# Shaping a minibinder for a Sphingomonas gene transfer agent family protein

The target is a gene transfer agent family protein from Sphingomonas, possibly just one domain of it. Its site is mostly helical, with some neighboring loop, and mixes hydrophobic and acidic side chains.

Target sequence: MATPIGGVRFEAGGRTRSLRFTTNALCMAEEALDKRVIEIATELEMGVGVRTLRTLFWAGGDDQQATMAQVGDLIDEIGVRKATELALDAFAAAFPVTEGKGGGEANPQ

Starting binder: MSSKEFLEKYRKEIEELKEEAGGISGSEEDIPVLMKLFVKRLVEKGESPAVIIRKIRELRRALEALREEEDNQ

Predicted structure:
Amino acid sequence: MATPIGGVRFEAGGRTRSLRFTTNALCMAEEALDKRVIEIATELEMGVGVRTLRTLFWAGGDDQQATMAQVGDLIDEIGVRKATELALDAFAAAFPVTEGKGGGEANPQ
Amino acid sequence: MSSKEFLEKYRKEIEELKEEAGGISGSEEDIPVLMKLFVKRLVEKGESPAVIIRKIRELRRALEALREEEDNQ
């Protein structure tokens, strides 16, 4: 199984951390929120989802032993606005739009 | 890309989404309803999750730019 390579890095808790939505992280998030990935991404874009944001940082963070309270503390350190941007960037990295073949690289967006 | 450029890119779709949203919710500026309708259209067209995630981000920025200009001086 090939998981997407990618994610985002951020500074919190005195070290560089990462947020990466592997297949397993997405499954964890879907189970915890009882929502599909697209619903989760849409909710995050609507700006109403602090519980969703914390769940995503828990599921995709690089410390699977962290409690939800500890993840919330990390989000407080980063700021909700920046944390939301990081999560959206991590979603984009997890679902790259690539040609994958003989075509030149194109990024017309 | 500037938020203004995203607004111009999505102008026609925003107008269509507002018209449909107004018929359903009674408000053309209900961003949650507009986003859900947009996602529904993309899913029905068979767009991939990668494309959907990118486009909902672009649309949100376009809608925020539109609201800010209409609400602020």
């Amino acid at each position: 199984m090939a998981t997407p390579i990618g994610g985002v890095r951020f500074e919190a808790g005195g070290r560089t951390r990462s947020l990466r939505f592997t297949t397993n992280a997405l499954c964890m998030a879907e189970e915890a929120l009882d929502k599909r990935v697209i619903e989760i991404a849409t909710e995050l874009e609507m700006g109403v989802g602090v519980r969703t944001l914390r769940t995503l940082f828990w599921a995709g963070g690089d410390d699977q032993q962290a409690t939800m309270a500890q993840v919330g503390d990390l989000i407080d350190e980063i700021g909700v606005r920046k944390a939301t941007e990081l999560a959206l960037d991590a979603f984009a990295a997890a679902f790259p739009v690539t040609e994958g073949k003989g075509g030149g690289e194109a990024n017309p967006q | 890309m500037s938020s203004k450029e995203f607004l111009e890119k999505y102008r026609k779709e925003i107008e269509e989404l507002k018209e449909e949203a107004g018929g359903i919710s009674g408000s053309e500026e209900d961003i949650p309803v507009l986003m859900k309708l947009f996602v529904k259209r993309l899913v029905e067209k068979g767009e991939s999750p990668a494309v959907i995630i990118r486009k909902i981000r672009e649309l949100r920025r376009a809608l925020e730019a539109l609201r800010e200009e209409e609400d602020n001086q």

The binder has 73 residues and faces the site with helices 2 and 3. All structures and outcomes here come from computation, not experiment. Each round makes one or more swaps in the incumbent, the best design so far. Residues belong to the binder unless marked as the target's.

## Helix 3 and the target's hydrophobic patch

Problem: Could you check whether P49N gives the target a stronger predicted partner than the starting binder?

Solution: Yes, a stronger one, and it becomes the incumbent. Near the start of helix 3, asparagine lies against target I38 and F95, as proline did. Elsewhere, R60 loses its salt bridge to target E45. The contacts do not explain the gain.

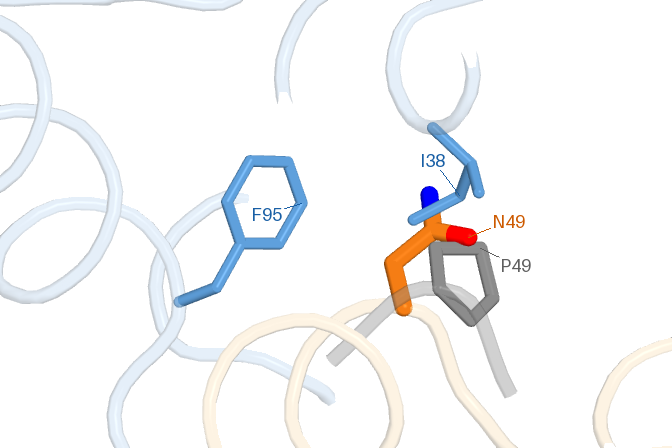
P49N beside target I38 and F95, with the old side chain gray, the new one orange and target residues blue. Each close-up shows one of several predicted models, with close polar atoms joined by dashes; a bond that most other predictions lack is treated as absent in the text.

Problem: Do V51Y, I53V and R54M, all in helix 3, weaken predicted binding?

Solution: Yes, greatly, so the incumbent stays. I53 reaches target I38, F91 and F95, whereas the shorter valine keeps only F95. R57 also slips off target L88. Position 54 still meets target V97, and 51 has no lasting contact either way. A less well filled hydrophobic patch is a plausible cause, though no swap is isolated.

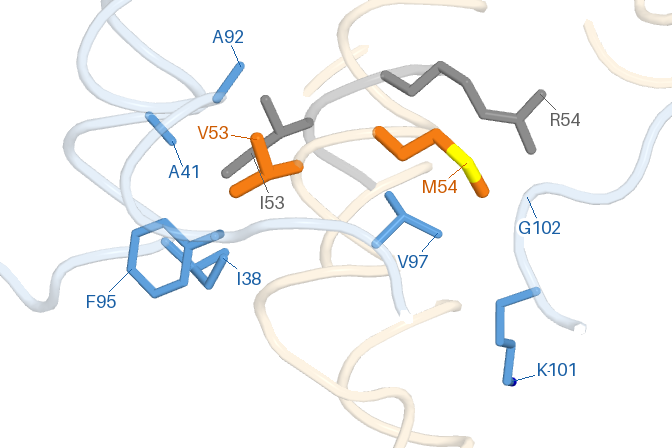
I53V and R54M near target I38, F95 and V97.

Problem: True or false: with I53V, R54T and R60Y, the binder is predicted to bind less well than the incumbent.

Solution: True, far less well, and the swaps are dropped. The variant cannot be placed reliably on the target. It shortens the side chains facing target F91 and V97 and removes the arginine that hydrogen-bonds to the backbone of target E45. Any of these could matter.

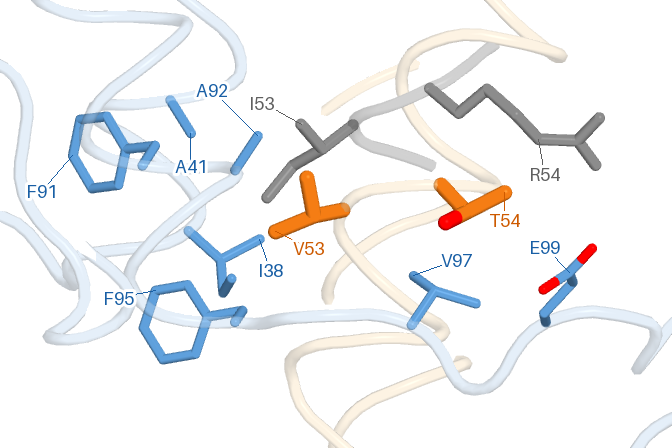
I53V and R54T near target I38, F91, F95 and V97.

## Helices 2 and 3 across the site

Problem: Would P32F, K36L, V39S and N49Y give the target a stronger predicted partner?

Solution: No, a much weaker one, which is discarded. In helix 2, F32 spreads from target M46 to T42 and E43, L36 leaves target M46 for E39 and T42, and S39 only grazes the target. Y49 adds target V37. Despite further new contacts, I53 loses target I38 and R57 loses target L88, suggesting that the added bulk shifts helix 3 out of its seat.

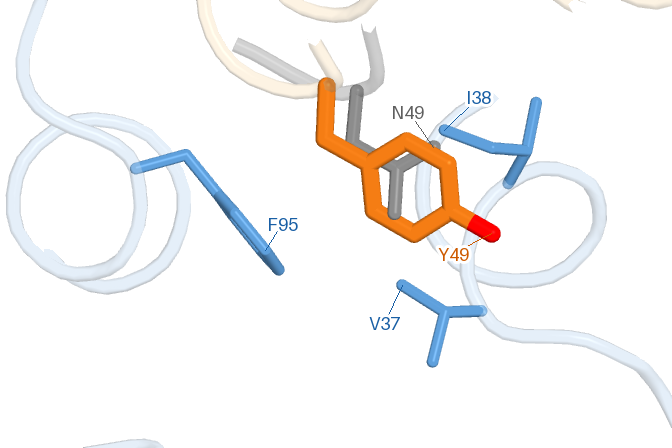
N49Y beside target V37, I38 and F95.

Problem: Is binding expected to weaken with P32E, A50L, I52Q and R60K?

Solution: Yes, sharply, with no dependable binding position, so the incumbent stands. Leucine may crowd the place where A50 meets target F95 and V97, while glutamine puts a polar group where I52 covers target I38. The contacts of P32 with target M46 and R60 with target E45 are also at stake.

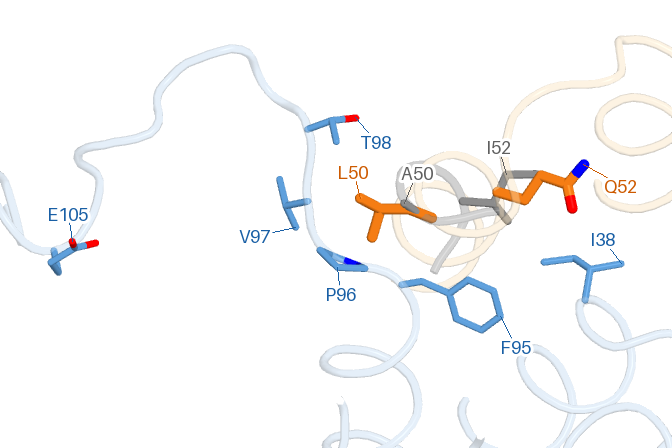
A50L and I52Q near target I38, F95 and V97.

Problem: True or false: V39A, S48N and R57A leave the binder a poorer predicted partner.

Solution: False; it does about as well, and the incumbent is retained. R57 lies along target L88 and forms salt bridges with target E45 and D89, while alanine merely brushes E45. A39 loosens its touch on target T42, loop position 48 stays clear, and I53 loses target F91. New contacts, V43 with target I38 and I56 with target T42, may compensate.

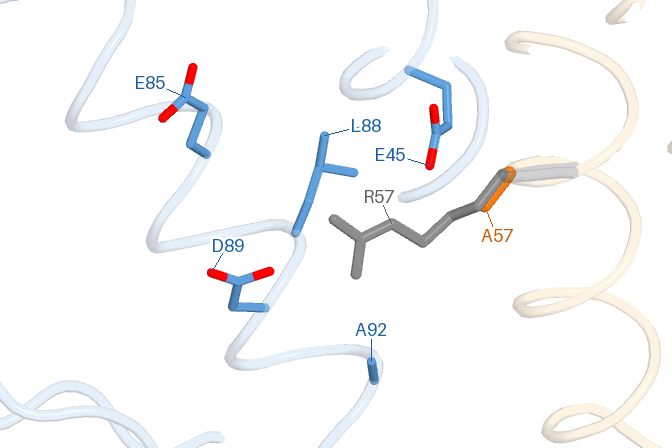
R57A near target E45, L88 and D89.

Problem: Can you check whether F6L, M35I and R54K make a stronger predicted partner?

Solution: Yes, they do, and all three are carried forward. M35 rests against target M46, and isoleucine touches target E45 as well. K54 keeps arginine's positive charge and its contact with target V97. Position 6, in helix 1, makes no lasting contact. A snugger fit at 35 is plausible, but the credit belongs to the set.

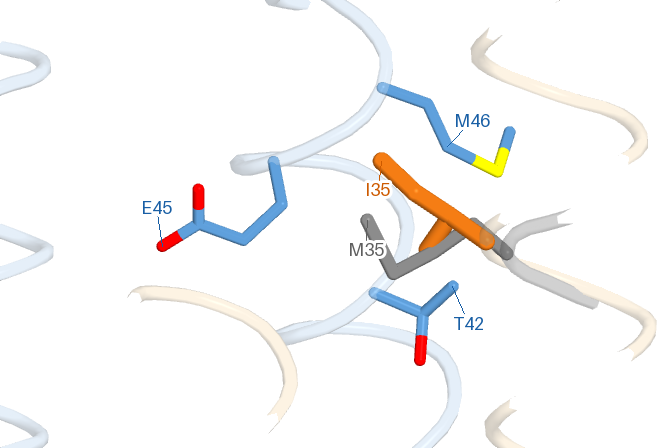
M35I beside target T42, E45 and M46.

## Along the face of helix 3

Problem: Do N49W, I52L and K54L make this a weaker binder in the prediction?

Solution: Yes, much weaker, and they are set aside. No trustworthy complex emerges. N49 and I52 both adjoin target I38, and K54 meets target V97. The new side chains are all hydrophobic, like those partners, so their size or shape may be the obstacle.

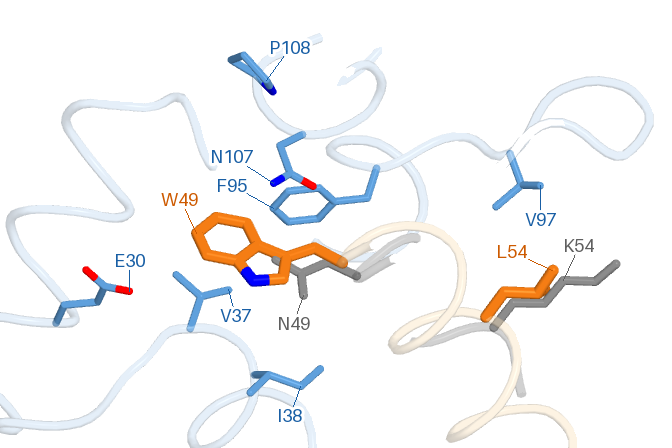
N49W and K54L near target I38, F95 and V97.

Problem: True or false: with N49Q, A50K, K54Y and R57T, predicted binding falls below the incumbent's.

Solution: True, far below, and none is kept. The binder's placement becomes uncertain. Lysine brings length and charge to the spot where a small alanine meets target F95 and V97, with larger neighbors at 49 and 54. Threonine cannot reproduce R57's salt bridges to target E85 and D89. Their separate effects are unknown.

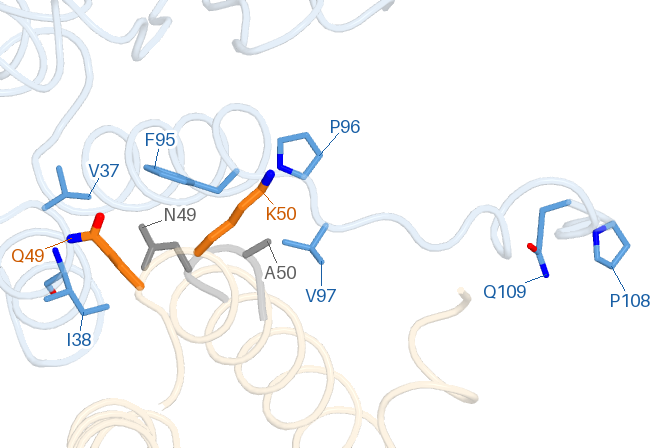
N49Q and A50K near target I38, F95 and V97.

Problem: Do I31A, I56L, L59F and E64D offer the target a stronger predicted partner?

Solution: Yes, and this variant takes over as incumbent. I56 touches target A41 and E45, and leucine, which branches farther from the backbone, adds target T42. The other positions have no persistent target contact before or after. Leucine may fit the target helix better, though the others could help through the binder's own fold.

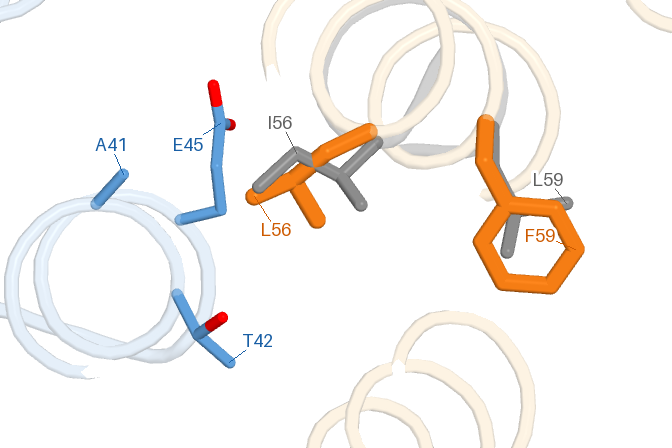
I56L and L59F, with target A41, T42 and E45.

## Around target M46, V97 and D89

Problem: Do I35F, K36R, N49D and V51A lower the expected binding strength?

Solution: Yes, by a wide margin, so the incumbent holds. F35 adds target E45 to its M46 contact, but R36 only skims target M46, where lysine sat firmly. A51 loses a faint touch on target V97, and R57 no longer nestles against target D89. D49 retains target I38 and F95, but a negative charge beside them may be costly.

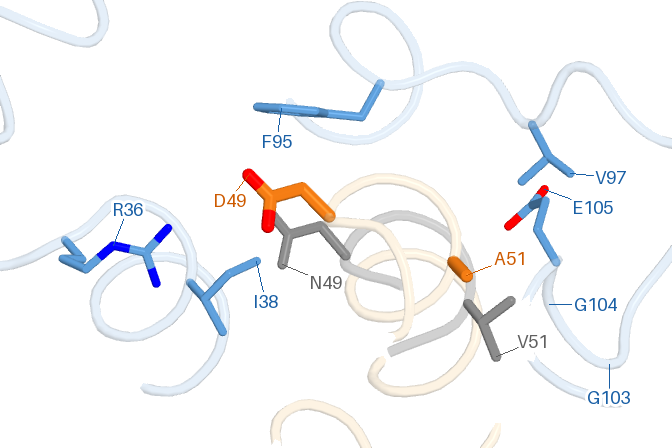
N49D and V51A near target I38, F95 and V97.

Problem: True or false: P32Q, K36Q and A50G reduce predicted binding.

Solution: False; it is about the same, and the incumbent remains. Both glutamines preserve contact with target M46, and Q32 adds a hydrogen bond to its backbone. Without alanine's methyl group, G50 makes only glancing contact with target F95 and V97. A gain and a loss may cancel, or each may be minor.

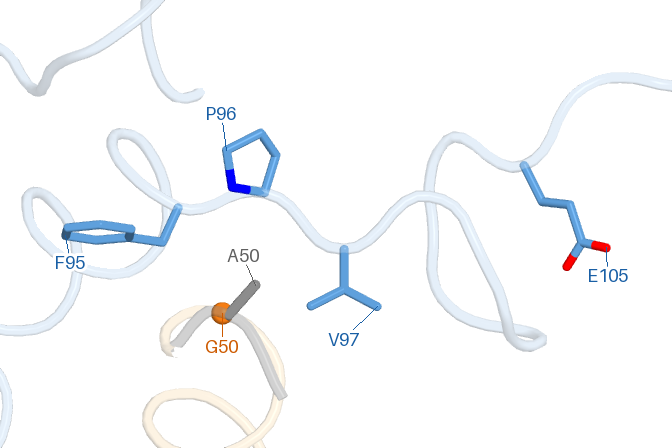
A50G beside target F95 and V97.

Problem: Could you check whether R57K alone makes a stronger predicted partner?

Solution: No, a far weaker one, so arginine stays. Lysine keeps the salt bridge to target D89 but loses arginine's close fit against target L88 and D89. Charge alone evidently does not suffice. Lost packing cannot be the whole explanation, however, since R57A is tolerated alongside other swaps in an earlier incumbent.

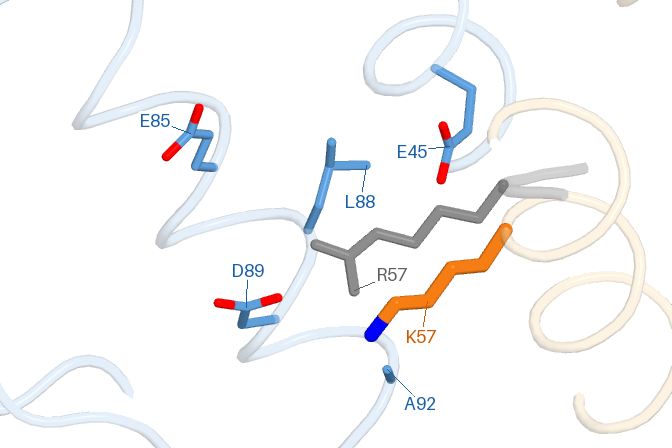
R57K near target L88 and D89.

Problem: Are A31Y, N49P, R57K and R60K predicted to weaken binding?

Solution: Yes, severely, and they are not adopted. The variant has no reliable docking position. It repeats the costly R57K, undoes the helpful P49N and replaces the arginine that bonds to target E45's backbone. Tyrosine adds bulk at 31, where alanine makes no lasting target contact.

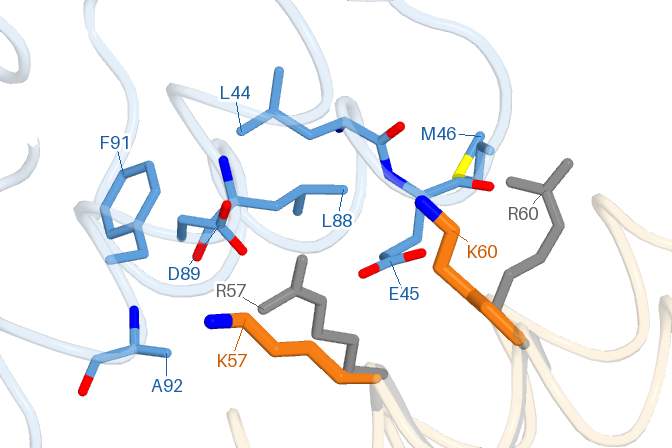
R57K and R60K near target E45, L88 and D89, with the variant laid onto the earlier design's pose.

## Helix 3 and the binder's loop

Problem: True or false: with A50L, I52R, K54M and R60Q, the binder is expected to fall short of the incumbent.

Solution: True, far short, and the incumbent is unchanged. The modelled arrangement is too uncertain to show new contacts. Crowding between position 50 and target F95 is again possible, as is a poor match between charged R52 and hydrophobic target I38. The side chains meeting target V97 and E45 change too.

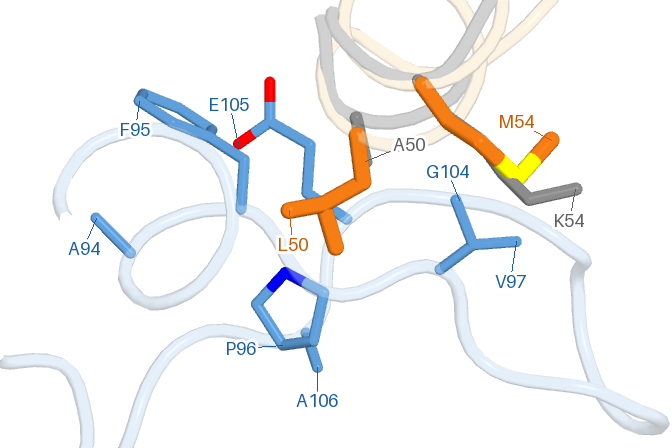
A50L and K54M near target F95 and V97, with the variant laid onto the earlier design's pose.

Problem: Would I53V, L56V and R57T hand the target a stronger predicted partner?

Solution: No, a much weaker one with no credible placement, and it is passed over. Each swap shortens a side chain that reaches the target: I53 to its hydrophobic patch, L56 to its A41, T42 and E45, and R57 to its L88 and D89. Short, branched replacements probably leave gaps and also favor a helix less.

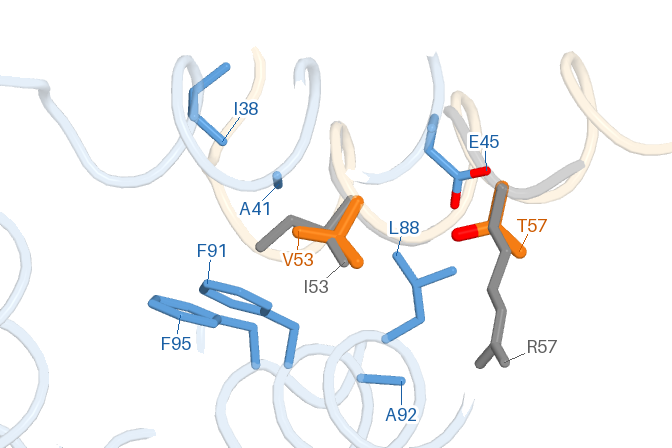
I53V and R57T near target I38, L88, F91 and F95, with the variant laid onto the earlier design's pose.

Problem: Does S25E make this a weaker predicted binder?

Solution: No, binding is essentially unchanged, and the incumbent keeps its place. Neither serine nor glutamate at this loop position holds a contact with the target, which probably explains why the added charge matters little.

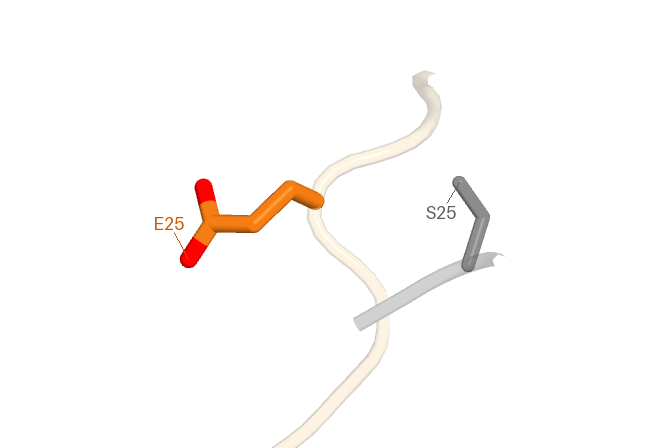
S25E, with the old binder laid onto the new pose and no target residue close enough to draw.

## What the whole interface asks of a binder

The best design is the incumbent from round 10, carrying F6L, I31A, M35I, P49N, R54K, I56L, L59F and E64D. It is predicted to bind far better than the start, with a confidently modelled interface.

Final binder: MSSKELLEKYRKEIEELKEEAGGISGSEEDAPVLIKLFVKRLVEKGESNAVIIKKLREFRRALDALREEEDNQ

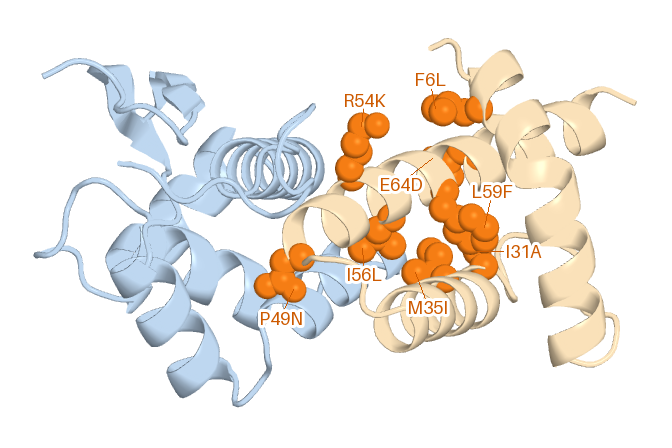
The final complex, with the target pale blue, the binder pale orange and side chains that differ from the start as orange spheres.

The predictions favor a closely fitted helix 3, with hydrophobic I52 against target I38, I53 across target I38, F91 and F95, and L56 along target A41, T42 and E45. Beside target F95 and V97, they favor neutral asparagine at 49, a small residue at 50 and lysine at 54.

Farther along, they favor arginine over lysine at 57, against target L88 and D89, and retaining R60 for its hydrogen bond to target E45's backbone. Helix 2 covers target M46 with P32, I35 and K36, and glutamines at 32 and 36 appear acceptable.

The clearest swap to avoid is R57K. Bulk at 49 or 50, negative charge at 49, polar residues at 52, valine at 53 and replacements for R60 all accompany large predicted losses, though only in combination with other swaps.